The target is the large ribosomal subunit protein bL9 from Orientia. The site runs along one of its helices, with a largely hydrophobic patch of strand and loop residues near one end and a second strand-and-loop patch near the other.

Target sequence: MKLILIKPVKKLGKIMDIVDVANGFGRNYLLPRNYAIRATNANLEIVKSTVQQLNEKNQKGIAAAQAVMQKIDRSFITFICQTSDDGKLFGSITAKEIIKKLQISSDIKAYIDIKPIKTAGIHEVEVSLHAEVHCKIFINVARSNTEAQEYLKKFNTSLQDTNNNVLVEKNSSIS

The binder is a 65-residue minibinder that meets this surface with two helices.

Starting sequence: SPLYLPGLSFEENYENFAKYLLEMLAEMLERGGGGEEDQKEFARALKEAAERFEREAEYTFQHYQ

Structure prediction before any mutation:
Amino acid sequence: MKLILIKPVKKLGKIMDIVDVANGFGRNYLLPRNYAIRATNANLEIVKSTVQQLNEKNQKGIAAAQAVMQKIDRSFITFICQTSDDGKLFGSITAKEIIKKLQISSDIKAYIDIKPIKTAGIHEVEVSLHAEVHCKIFINVARSNTEAQEYLKKFNTSLQDTNNNVLVEKNSSIS
Amino acid sequence: SPLYLPGLSFEENYENFAKYLLEMLAEMLERGGGGEEDQKEFARALKEAAERFEREAEYTFQHYQ
């Protein structure tokens, strides 16, 4: 009998595979356990095509997000803004503003789940480029480019890099 | 019941969605479906399910990291 797998079955196949099995195996094991259904309807091809198209779309999305991740992972994004003497911003820096500065291709929906940034200094932020693709960036909030460079030096020293390499990955566009 | 679960991987969610669609097909066949009108109804339900799956996946991406 011909069946369509609705669960992966060891040494038989994956979900959506059409398998030809002994009638007893199909009737007494696969069908009662909901591992398969009968493969006798033309609508199966539509179901298979739909699921395959969704999976292909997801895989293309992952690949595109990984390419962007390789460009921005552990990069520094600098915001020059006014602060009080104790380092509090007069406004805040939101996820929307950070995403805008990243200038990611419009076909990638980036997401950042943070509270608005209200203090000067370097802030570690996770960027989600796809549900399966995440990376980290650093938001450097300073009153001037000089102060931003001071924060970078302090941050690299706090990483305790004993090989004297300064781990500074600047986005080529701080604009 | 949602079609996309936030605690699962995309691969797991695609497997669950494929199972959901195959169960819809099995239910149509059990009702004696397979005529032209039943196939049109199934095609509409499948399209709606695929659109819902994509919306729930996008919502999960935005809200349940």

All structures here, and all verdicts on whether a change helps, harms or preserves binding, come from computation rather than measurement. Each trial is compared with the baseline, the best design so far.

Trial 1 is Y14→F, in binder helix 1. The tyrosine lies against target L54, N55 and N58 and hydrogen-bonds to the L54 backbone. Swap in phenylalanine and the binder is predicted to bind about as well as the baseline, which stays. The variant cannot be placed reliably, but the tie suggests that the hydroxyl adds little.

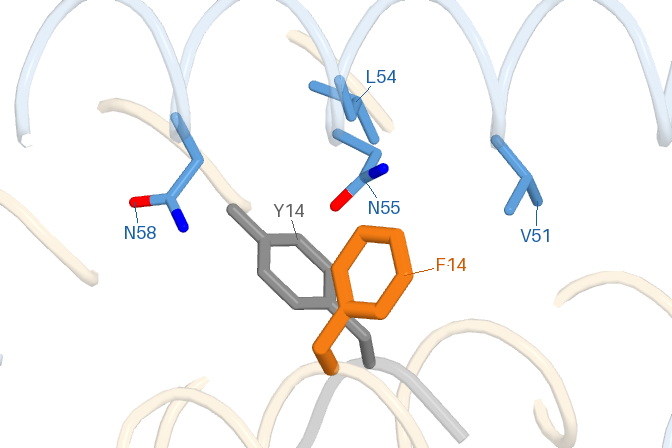
Y14→F beside target V51, L54, N55 and N58, with the old side chain gray, the new one orange and target residues blue. Here and below, any dashes link polar atoms that lie close in one sampled model; the text counts only contacts that most of the models share.

Trial 2 is L22→I. This helix 1 leucine sits among target I4, I6, M16, I37 and V47. On this prediction, the change would make binding weaker. The new contacts are uncertain. Isoleucine is just as hydrophobic but branches next to the backbone, so shape or helix preference may be the difference.

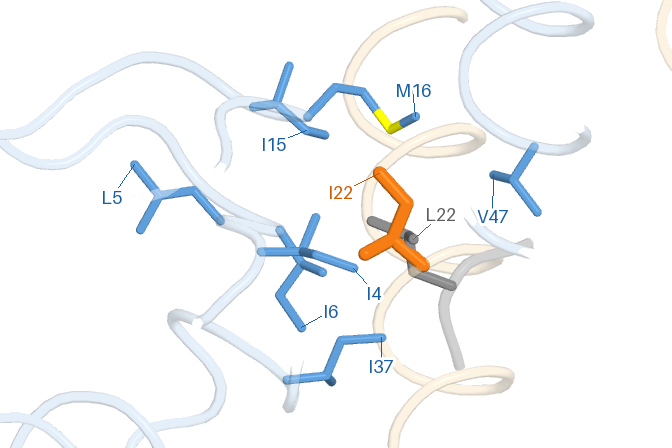
L22→I overlaid on the baseline pose, among target I4, I6, M16, I37 and V47.

Trial 3 is F17→L, replacing a helix 1 ring that rests on target L54. The change is flagged for a possible loss of predicted affinity. No dependable pose emerges, though a smaller side chain plausibly covers the target leucine less well.

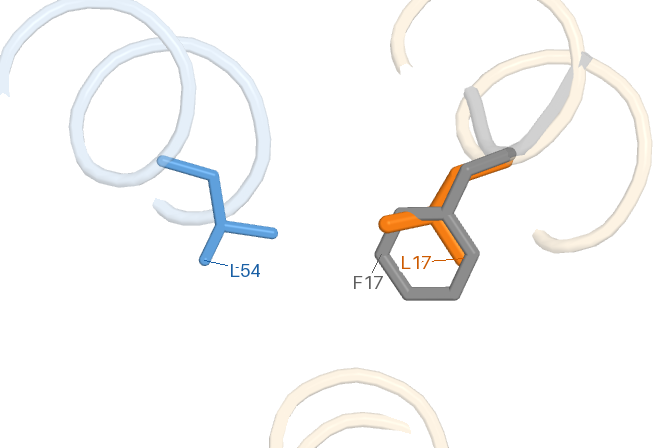
F17→L overlaid on the baseline pose, next to target L54.

Trial 4 is Y14→W, again at the tyrosine that meets target L54, N55 and N58. According to the structural model, tryptophan decreases binding to the target. Its placement is unresolved; the double ring may be too bulky to lie against this stretch of target helix.

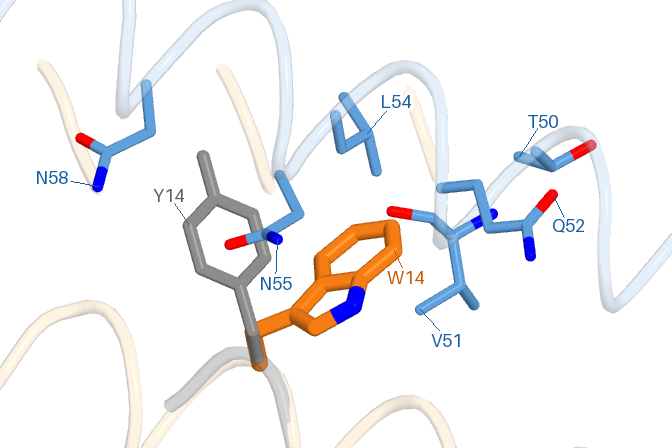
Y14→W overlaid on the baseline pose, near target V51, L54, N55 and N58.

Trial 5 is A26→V, at a helix 1 alanine that only grazes target I37. With valine swapped in, the design ends up a weaker binder in the prediction. There is no trustworthy geometry to inspect. Crowding is one possible cause, and valine's lower helix propensity is another.

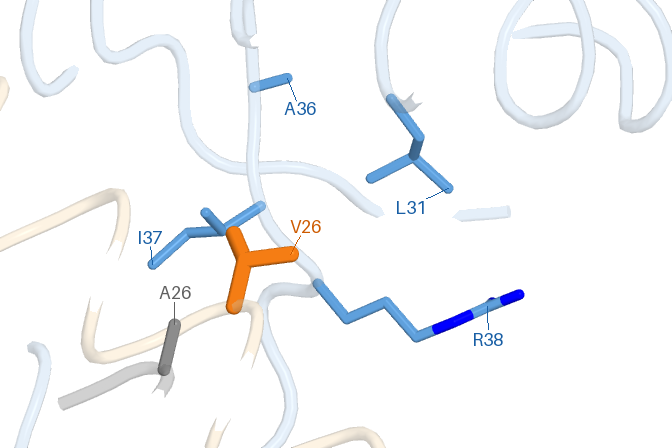
A26→V overlaid on the baseline pose, near target L31, A36, I37 and R38.

Trial 6 pairs F53→I with E54→R in binder helix 2. Binder F53 brushes target L54, while binder E54 touches that same leucine and forms a salt bridge with target K57. On this prediction, the pair would weaken binding. The pose is uncertain. Arginine would put a positive charge beside the target lysine, a plausible cost, but its effect cannot be separated from the loss of the ring.

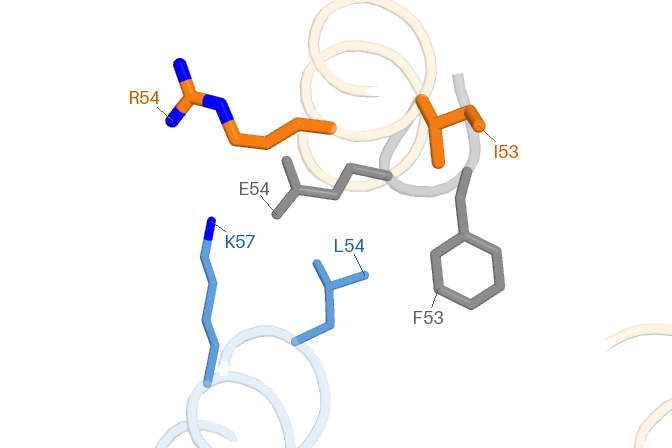
F53→I and E54→R overlaid on the baseline pose, with target L54 and K57.

Trial 7 is Y14→E, exchanging the ring that lies along target L54, N55 and N58 for an acid. The computed flag is a possible affinity loss. The new contacts cannot be assigned, but a carboxylate is costly to withdraw from water and probably makes a poor neighbour for the target leucine.

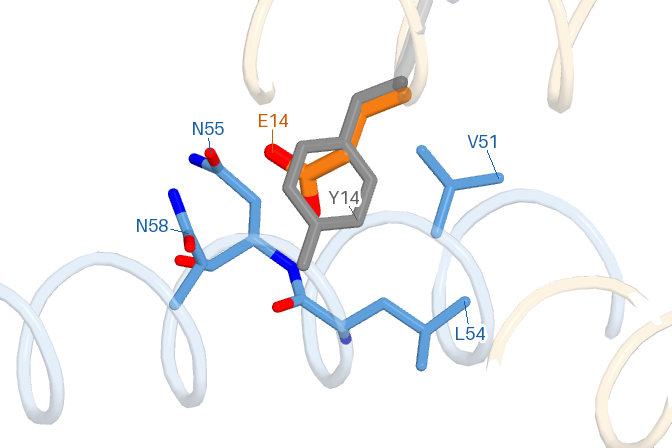
Y14→E overlaid on the baseline pose, beside target V51, L54, N55 and N58.

Trial 8 is K19→Q. This helix 1 lysine touches target I6, K7 and I15, bringing two positive charges close together. According to the structural model, the change increases binding, and it enters the baseline. Q19 keeps only the contact with target I15. Binder Y14 gains a hydrogen bond to the backbone of target V51, and binder L22 trades target I4 for I15. Binder E15 and A18 lose touch with target I15 and M16, respectively. Relief of charge repulsion likely outweighs the lost packing.

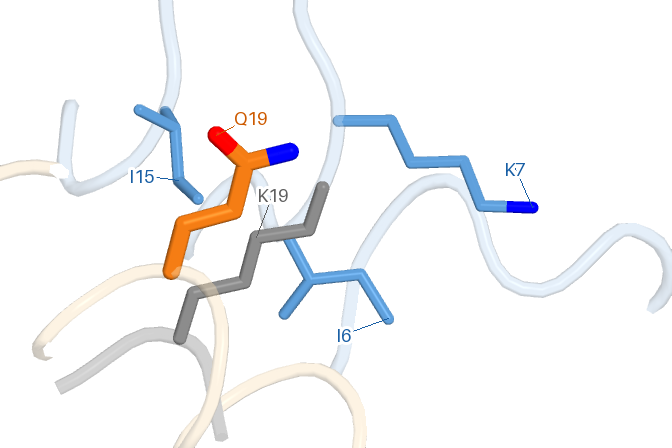
K19→Q with target I6, K7 and I15.

Trial 9 combines L46→V and Q65→H. Binder L46, in helix 2, contacts target I46, V47 and T50, and Q65, at the binder's C-terminus, leans on target Y111. Swap in both and the design ends up a far stronger predicted binder, so both carry forward. V46 keeps target I46 and T50 but not V47, while H65 meets target Y111 and S128. Binder A18, F61 and Q62 pick up target M16, L129 and Y111, respectively, and binder Y14 loses its hydrogen bond to target V51. A smaller residue at 46 may let the helices settle, or the histidine ring may suit the target tyrosine; neither change is tested alone.

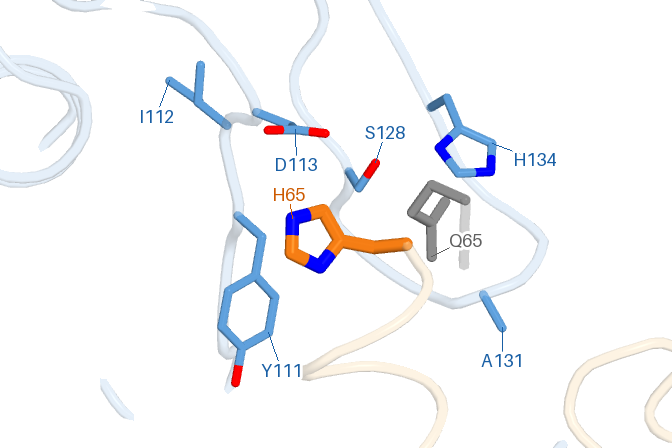
Q65→H near target Y111, D113 and S128.

Trial 10 is F61→M. The ring, late in binder helix 2, nestles among target Y111, S128, L129, H130 and A131. On this prediction, methionine would make binding weaker. It keeps target H130 and A131 and reaches K109 but gives up the rest, while binder H65 gains a hydrogen bond to target S128. A flexible chain seems a poor substitute for a broad, flat ring in this patch.

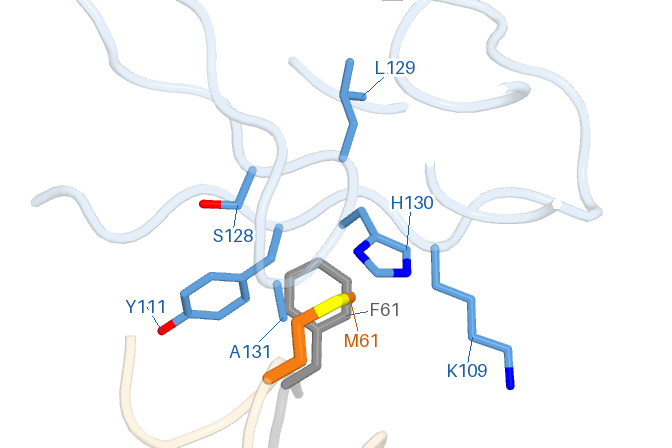
F61→M among target K109, Y111, S128, L129, H130 and A131.

Trial 11 is E58→L, at a helix 2 glutamate that forms a salt bridge with target K109. The prediction flags a possible drop in affinity. Leucine only skims the lysine, and binder Q19 adds a contact with target M16. The missing charge pair is the likely cost.

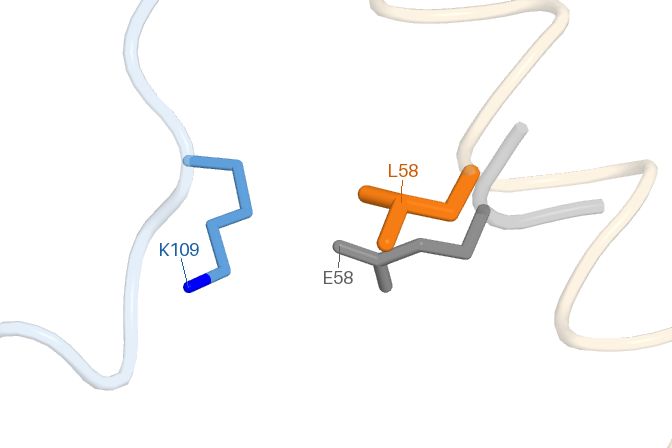
E58→L beside target K109.

Trial 12 is F61→I, returning to the ring that spans target Y111 and S128 through A131. According to the structural model, isoleucine decreases binding. It reaches only target A131, and binder Q62 slips off target Y111. As with methionine, hydrophobicity alone appears insufficient without the ring's reach and shape.

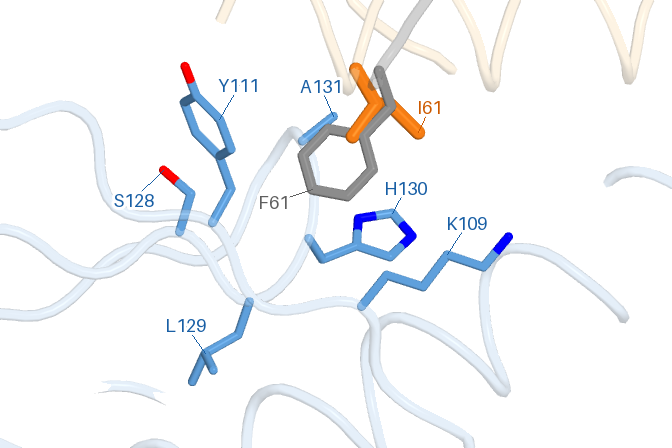
F61→I among target K109, Y111, S128, L129, H130 and A131.

Trial 13 is Q39→H, at a helix 2 glutamine in marginal contact with target N43. Swap in histidine and the modelled binding ends up much like that of the baseline, so Q39 stays. H39 lies against target A42, N43 and I46 and hydrogen-bonds to N43. The contacts do not explain why this brings no advantage.

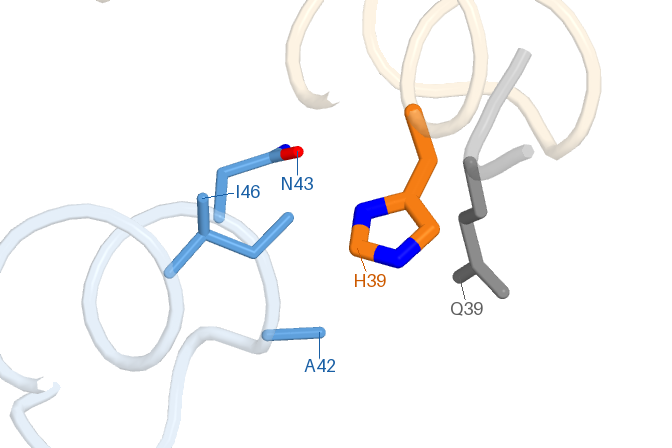
Q39→H with target A42, N43 and I46.

Trial 14 combines V46→L and H65→Y. Binder V46 touches target I46 and T50, and binder H65 touches target Y111 and S128. On this prediction, the pair would make binding far weaker. The variant has no reliable placement. Leucine at 46 is common to the poorer side of both this comparison and trial 9, which hints that it fits badly, but position 65 also changes each time and could be responsible.

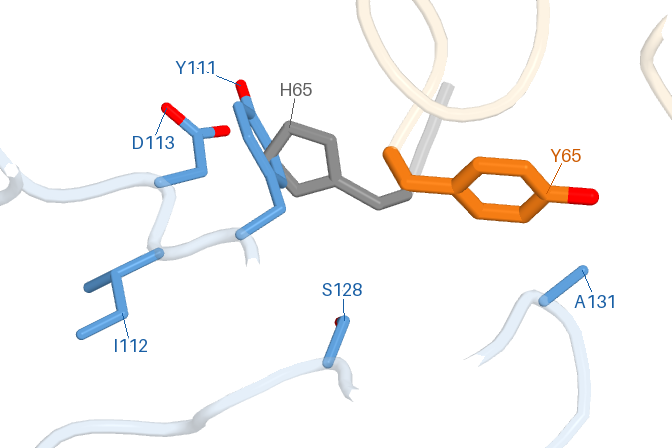
H65→Y near target Y111, I112, D113, S128 and A131.

Trial 15 is E58→Y, again at the binder's salt-bridge partner for target K109. The flag here is a possible loss of computed affinity. Tyrosine finds no consistent contact with the target, binder F61 loses target L129, and binder Q62 loses target Y111. Two quite different uncharged replacements now point to the negative charge as the useful feature.

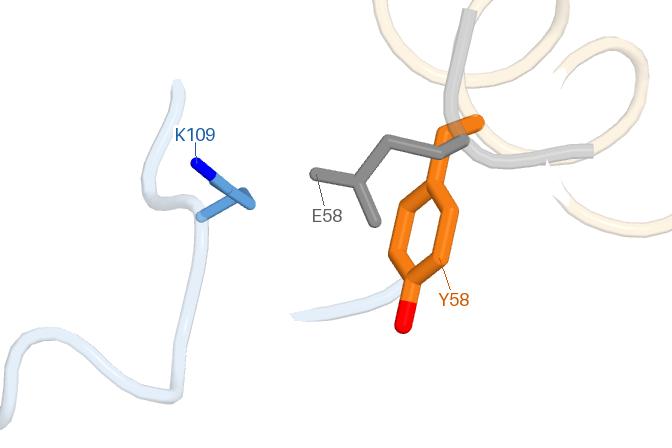
E58→Y beside target K109.

Trial 16 is Y14→L. In the current baseline, the tyrosine rests against target V51 and N55. According to the structural model, leucine increases binding, and it is carried forward. L14 holds both contacts and adds target L54, while binder H65 gains target D113. With phenylalanine neutral and tryptophan and glutamate unfavorable, the position seems to prefer a compact hydrophobic group, although those variants belong to an earlier baseline.

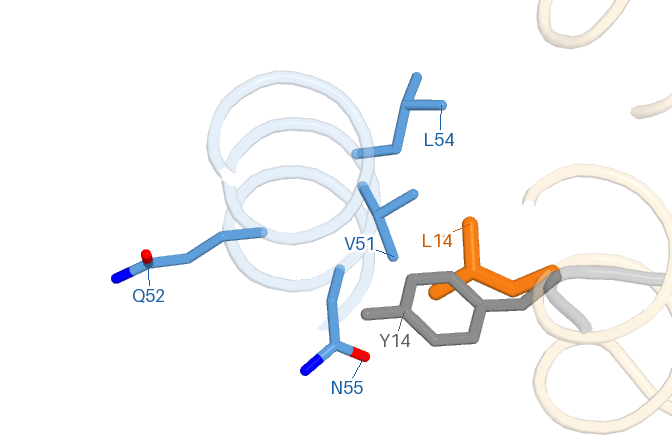
Y14→L with target V51, Q52, L54 and N55.

Trial 17 pairs F10→A with A18→V in helix 1. Binder F10 covers target L54, N55 and N58, and binder A18 touches target M16. With both swapped in, the design is expected to end up a weaker binder. A10 makes only glancing contact with target E132, V18 keeps target M16 and adds V51, and binder H65 picks up target S128. Losing the ring's coverage of the target helix is a plausible cause, but the valine may contribute too.

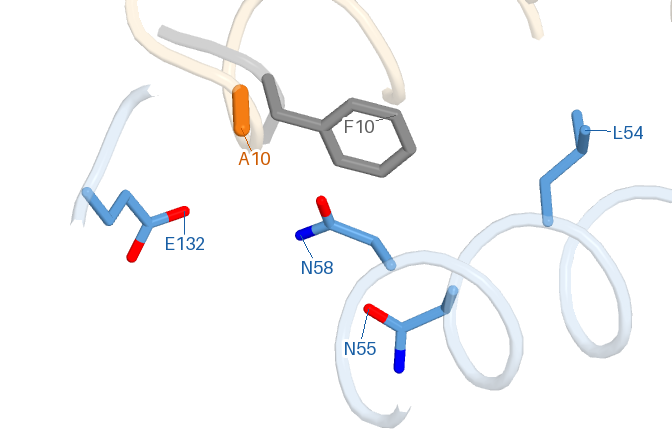
F10→A near target L54, N55, N58 and E132.

The best design overall is the one from trial 16, carrying Y14→L, K19→Q, L46→V and Q65→H. It is predicted to bind far better than the start, and its interface is modelled with confidence.

Final sequence: SPLYLPGLSFEENLENFAQYLLEMLAEMLERGGGGEEDQKEFARAVKEAAERFEREAEYTFQHYH

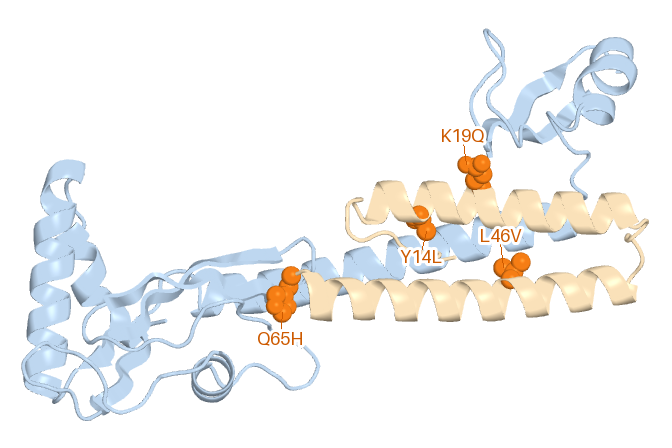
The whole final complex, with the target pale blue, the binder pale orange and the side chains that differ from the start as orange spheres.

The predictions favor a closely fitted hydrophobic face along the target helix. Binder F10, L14, F17 and F53 gather around target L54, with rings at 10, 17 and 53 and a medium aliphatic side chain at 14. The evidence for 10 and 53 comes only from paired changes. Further along, binder L22 lies on target M16 and V47, and binder V46 meets target I46 and T50. Binder L21, L25 and F42 complete this face, though no trial varies them. At the patch around target Y111 and S128 through A131, the predictions favor phenylalanine at binder position 61, and histidine at 65 in combination with valine at 46.

Around this face, the favored residues suit the target's lysines: glutamate at binder 58 for target K109, probably glutamate at binder 54 for target K57, and neutral glutamine at binder 19, where lysine sits close to target K7. On the binder, the predictions argue against positive charge near those lysines, tryptophan or glutamate at 14, aliphatic substitutes for the rings at 17 and 61, β-branched residues at 22 and 26, and leucine at 46 together with tyrosine at 65. Extra contacts alone, as with histidine at 39, need not improve predicted binding.